The target was the nucleoid-associated protein GIG_00155 from Mycoplasmatota: MNPEMLKRLRKMQSELEKKQKEFNEKEFIVEKQGVKIVAFGNKKIKSISIDEMLIDPEDKELIEDLIVVAWNELIDEIEEAEEELAPAMPNGLPF

The starting design was a minibinder of 73 residues: SEEEERARKLHAALAELRRLGASEEQYERGQSLTASYERLVASGRASSREIKQRFAEAAITMGKVIRALRAAQ

Predicted complex (target, then binder):
């Protein structure tokens, strides 16, 4: 095995792990229709905020559906951003 | 129905805007959003989720103005 190639591979792996860790800690936000969700890049939720205009004991399905919409939109955003990390990690480098 | 209850809430918000002295522009925006909601419901072709989203747009927009006007008094 070529020692210089092994060193380059380990450095590349370390850099990729660092990028993934930084991404997992990055915050993403959706705020629309009275629902605000903040989540990390690893998809753990930090907070949810609901406007009091949505709070009605006789219409709980309104809040439930709006949370679903906001969460799915936020997840789409996180996944799109994570895909952008993948193109920065090329396969088949000659090293 | 839930759609009718939501329409009544939007009209109550319009009345509150008047009571609090909202500008003509603020009131007309609330009217437009309420009418948009009512047209969507009347079309009979929107999903329940789309109707809820349209309601929230109207309610949150007017609610922000109402809260700001109350805070100024």

The site on the target combined a nonpolar patch (M53, L54, L62, L66 and V69) with a loop at Q33 and G34 and many acidic residues, among them D51, D56, E58, D59, E61 and D65. The binder's third helix lay across the patch, while its first helix faced the target's acidic loop from D56 to D59. All structures and changes in binding described here are predictions of a computational model, not experimental observations. Each design carried one or more swaps in the binder and was compared with the template, meaning the best design up to that point.

The first design combined R6K, K52A and A56L, and ranked lower than the start. In the template, R6 formed a salt bridge with target D59, K52 bridged to target D65, and A56 rested against target Q33 and L66. The variant could not be placed reliably on the target. Lost charge at position 52 or crowding at 56 may have contributed, but the effects could not be separated.

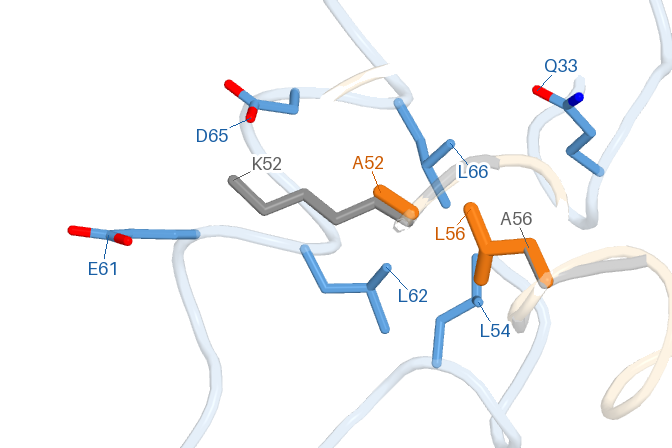
Binder swaps A56L and K52A are overlaid on the template's pose near target Q33, L62, D65 and L66, with old side chains gray, new ones orange and target residues blue. In every panel, a dashed line is a polar contact in that particular model; the text goes by what most predictions agree on, which may be fewer bonds.

A56V alone, in the third helix, was expected to reduce affinity. The alanine methyl group had fitted against target Q33 and L66, and with valine no dependable binding mode emerged. A side chain branched at the β-carbon probably needed more room than was available, and valine also suits helices less well than alanine.

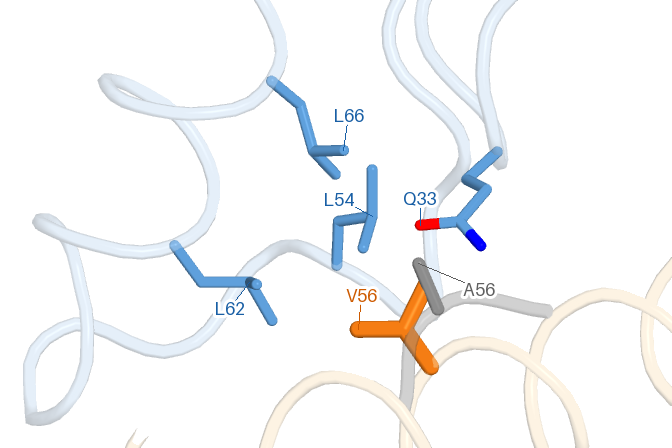
Binder swap A56V is shown with target Q33, L54, L62 and L66.

With Q53S, F55A and R67A together, predicted binding was much weaker. Along the third helix, Q53 had touched target Q33 and V69, F55 had covered target L62, and R67 had paired with target D51. Shortening all three presumably removed both packing and charge attraction, although the resulting pose was uncertain and no single swap could be blamed.

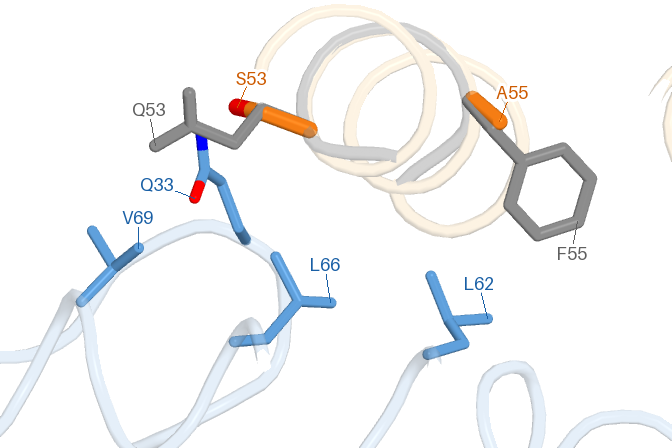
Binder swaps Q53S and F55A are superimposed on the template's pose beside target Q33, L62, L66 and V69.

The design bearing R6G in the first helix ranked lower. Glycine left no side chain to pair with target D59, and the complex was not modelled with confidence. The loss may have reflected the missing interaction, the tendency of glycine to loosen helices, or both.

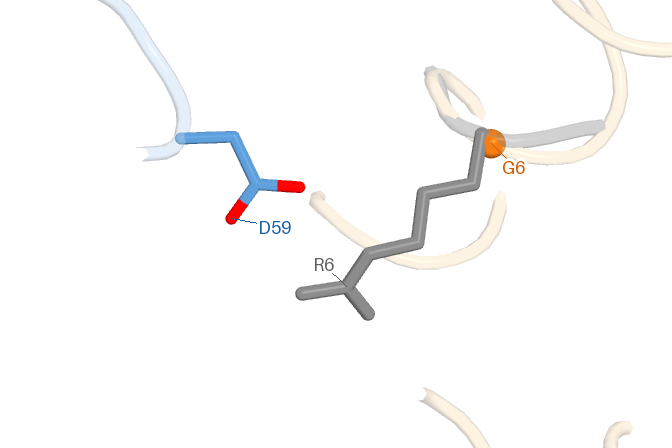
Binder swap R6G is laid onto the template's pose next to target D59.

E5R, one residue away, was expected to enhance affinity greatly. The glutamate had made no lasting contact, whereas arginine formed salt bridges with target D56 and E58 and lay against the latter. Replacing a negative charge with a positive one beside this acidic loop was the likely source of the gain, which came even though binder A56 lost contact with target L66. This design became the template.

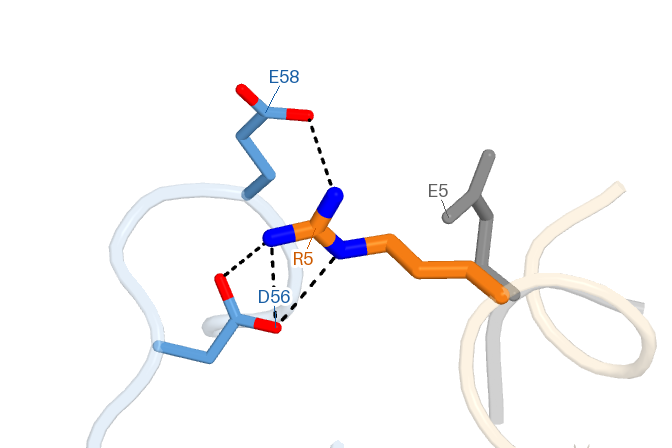
Binder swap E5R is shown with target D56 and E58.

The same charge reversal in the second helix, E28R, left predicted binding about the same. Neither side chain engaged the target steadily, suggesting that added positive charge helped only where it could reach an acidic partner. The swap was not kept.

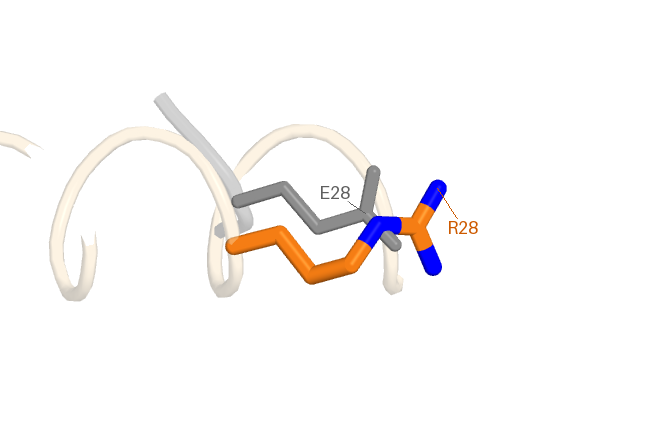
Binder swap E28R is shown with no target residue close enough to draw.

R6Y gave weaker predicted binding. Tyrosine leaned on target D59 and hydrogen-bonded to it in place of the salt bridge. Binder R5 also shifted from target E58 to D59, and binder A59 lost its contact with target M53. The cost may therefore have come from this wider rearrangement as much as from the tyrosine itself.

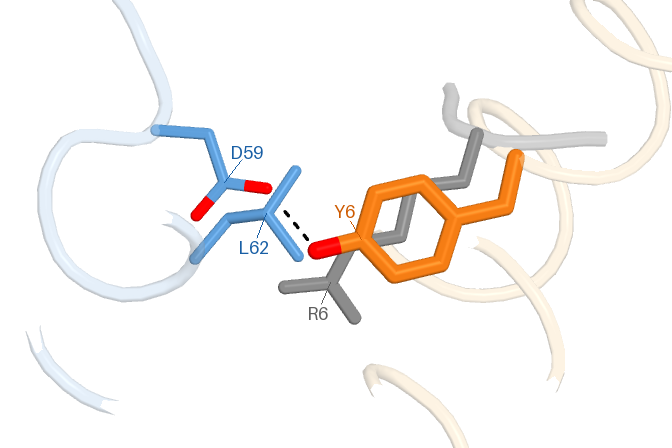
Binder swap R6Y is shown beside target D59 and L62.

A design with R5K, R6L and I60Q ranked far lower. The two arginines had engaged target D56, E58 and D59, and I60 had nestled among target G34, D51, M53 and L54. No trustworthy pose remained to show the new contacts. Shorter reach at position 5, lost charge at 6 and a polar amide at 60 were all plausible causes.

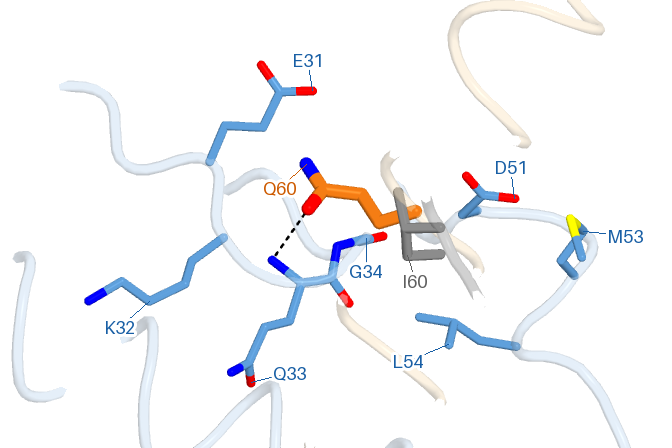
Binder swap I60Q is shown among target Q33, G34, D51, M53 and L54.

With I60V, predicted binding was stronger. Valine, smaller by one carbon, kept the contacts with target G34, D51 and L54 but gave up target M53, while binder A56 regained target L66. The smaller nonpolar group may have let the third helix settle more closely. The swap joined E5R in the template.

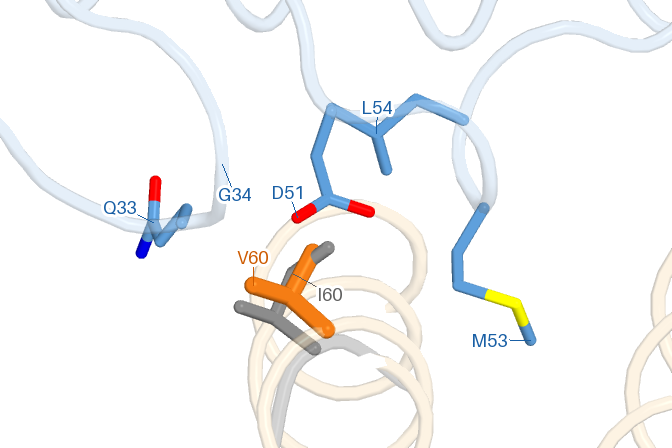
Binder swap I60V is shown with target Q33, G34, D51, M53 and L54.

Combining H11R, Q53E and A59I made no appreciable difference to the ranking. Position 11 had no steady partner before or after, glutamate at 53 still met target Q33, and isoleucine at 59 touched target M53 as alanine had. The unchanged partners were consistent with the result, though opposing effects could have cancelled. The template was retained.

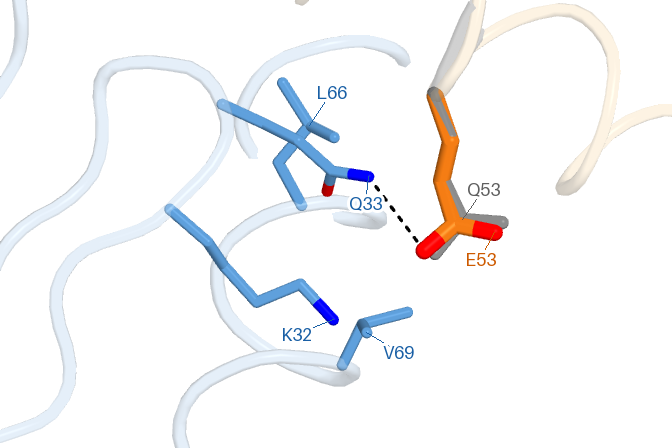
Binder swap Q53E is shown near target K32, Q33, L66 and V69.

K64Y, further along the third helix, was expected to leave affinity essentially unchanged. Lysine and tyrosine each only grazed target D51, so the position appeared too peripheral for the difference in chemistry to matter. Lysine stayed in place.

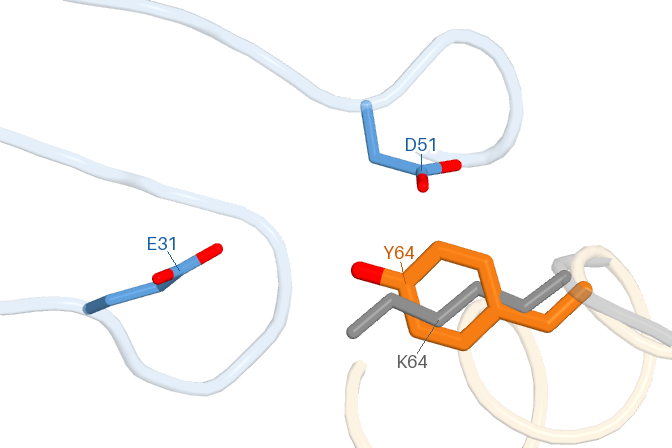
Binder swap K64Y is shown with target E31 and D51.

R5E, K52R and V60R were together expected to reduce affinity sharply. In the template, R5 paired with target D56 and E58, K52 paired with target E61 and D65, and V60 sat against target G34, D51 and L54. The variant had no well-defined pose. Glutamate at 5 undid an earlier gain, and arginine may have been too large for position 60, but the share of each swap was unknown.

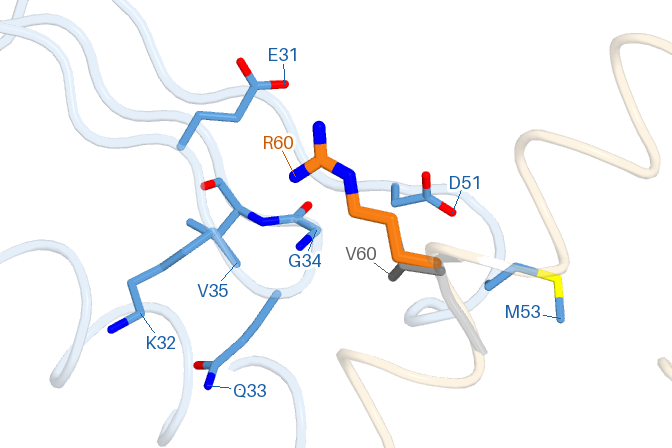
Binder swap V60R is overlaid on the template's pose near target Q33, G34, D51 and M53.

R6Y, repeated on the template that now carried V60, ranked about level with it. Tyrosine again exchanged the salt bridge to target D59 for a hydrogen bond and packing. Elsewhere, binder Q53 reached target L66, and binder K52 lost its bridge to target D65. Binder R5 kept its partners this time, which may explain why the swap was tolerated, although it was not adopted.

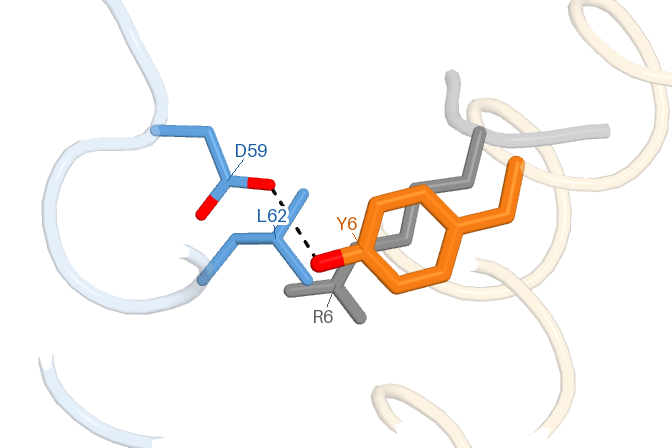
Binder swap R6Y is shown with target D59 and L62.

Predicted binding was far weaker for R49S, Q53V and A56Q. R49 had bridged to target D65 and lain on target V69, while Q53 and A56 both met target Q33. The variant's placement was unresolved. Crowding by glutamine at 56 would agree with the A56V result, but either of the other swaps could also have contributed.

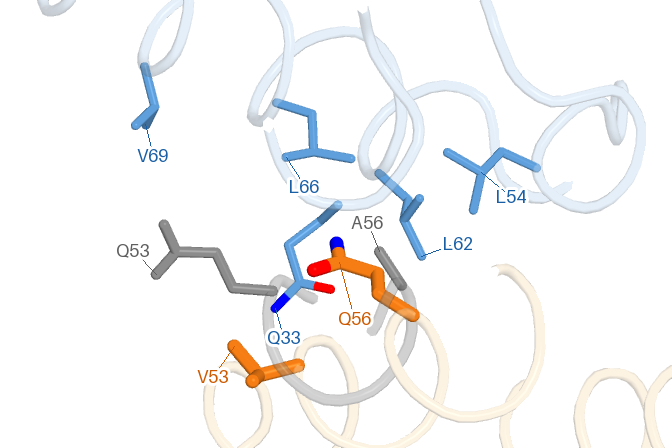
Binder swaps A56Q and Q53V are shown among target Q33, L54, L62, L66 and V69.

Q53L on its own scarcely altered predicted binding. Leucine exchanged the contact with target Q33 for target K32 and L66, and binder E57 took up packing against target Q33. One set of contacts seemed to substitute for another, and the template kept its glutamine.

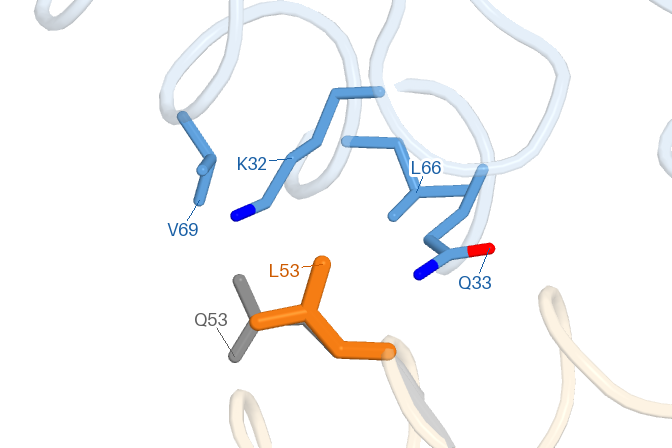
Binder swap Q53L is shown beside target K32, Q33, L66 and V69.

The K9R design ranked alongside the template. From the first helix, arginine preserved the salt bridge to target D56 and added a hydrogen bond to the backbone of target M53. The extra bond brought no evident benefit, suggesting that either basic residue sufficed, and lysine was retained.

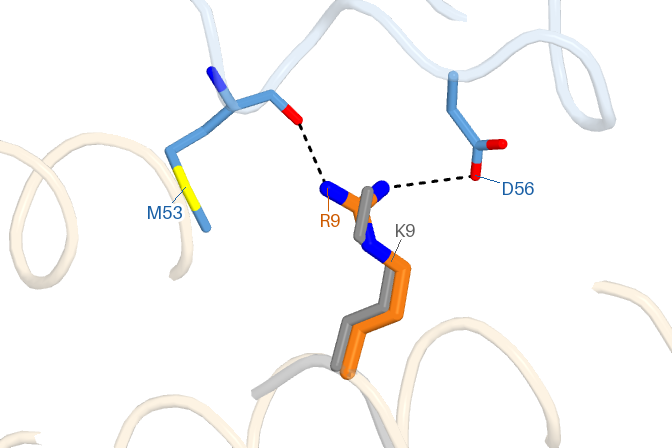
Binder swap K9R is shown with target M53 and D56.

The combination of E2Q, K52H and A59I was expected to enhance affinity. E2 had held a negative charge near target D59 and E61, whereas neutral glutamine lay against target D59 and hydrogen-bonded to the backbone of target E58. Histidine at 52 kept the packing against target E61, L62 and D65, with a hydrogen bond to D65 replacing the lysine's salt bridges. Isoleucine at 59 remained on target M53. Relief of repulsion at position 2 was a plausible explanation, but none of these swaps was tested alone. All three entered the template.

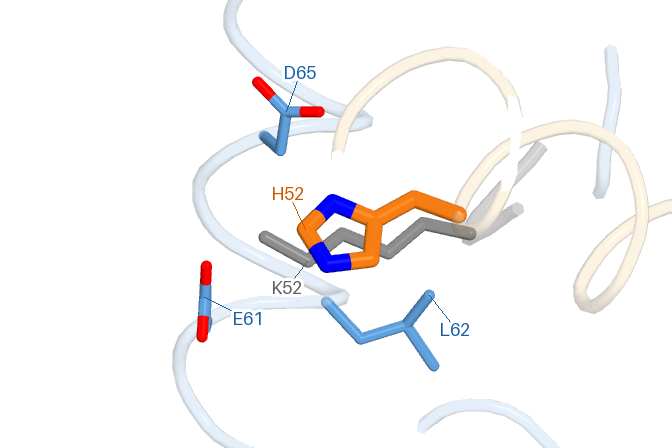
Binder swap K52H is shown against target E61, L62 and D65.

With R6K, predicted binding was comparable to that of the template. Lysine maintained the salt bridge to target D59, so it appeared an adequate substitute. Binder R49 gained a contact with target V68, and binder Q53 a hydrogen bond to target Q33, without a clear effect on the ranking. The swap was not carried forward.

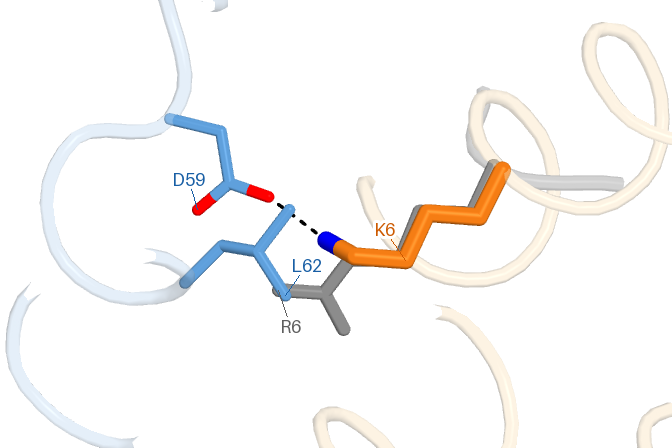
Binder swap R6K is shown near target D59 and L62.

The best design overall carried E2Q, E5R, K52H, A59I and I60V, had a confidently modelled interface and ranked far higher than the start: SQEERRARKLHAALAELRRLGASEEQYERGQSLTASYERLVASGRASSREIHQRFAEAIVTMGKVIRALRAAQ

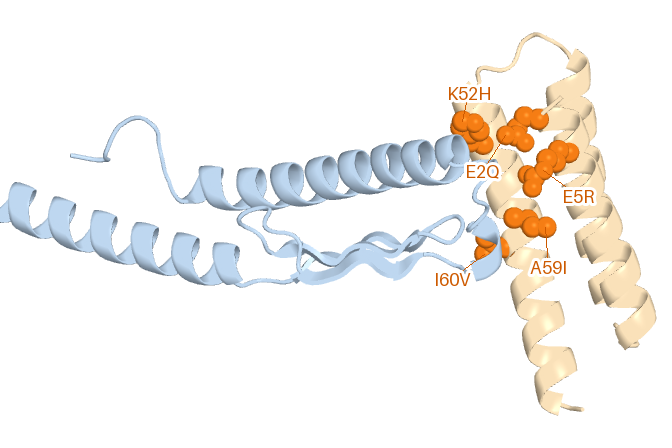
The whole final complex is shown with the target pale blue, the binder pale orange and the side chains that differ from the start as orange spheres.

Taken together, the predictions favored a first helix that complemented the target's acidic loop. Arginine at binder position 5, facing target D56 and E58, gave the largest gain from a single swap. Either arginine or lysine served at positions 6 and 9, opposite target D59 and D56, while tyrosine at 6 was tolerated in only one of two templates. Neutral glutamine at position 2 belonged to a favorable combination.

On the third helix, the predictions favored a close fit: alanine at 56 against target Q33 and L66, and valine over isoleucine at 60 against target G34 and L54. Binder F55 and I59 covered target L62 and M53, H52 lay across target E61, L62 and D65, and R49 and R67 flanked them with salt bridges to target D65 and to target D51 and E52, respectively, although none of these five was varied alone. Position 53 accepted glutamine, glutamate or leucine, and the swaps tried at 11, 28 and 64 offered no apparent advantage. The predictions argued against glutamate at 5, glycine at 6 and added bulk at 56. Less certainly, because the evidence came from combined swaps, they also disfavored long polar side chains at 60 and the trimming of the third helix's large contact residues to alanine or serine.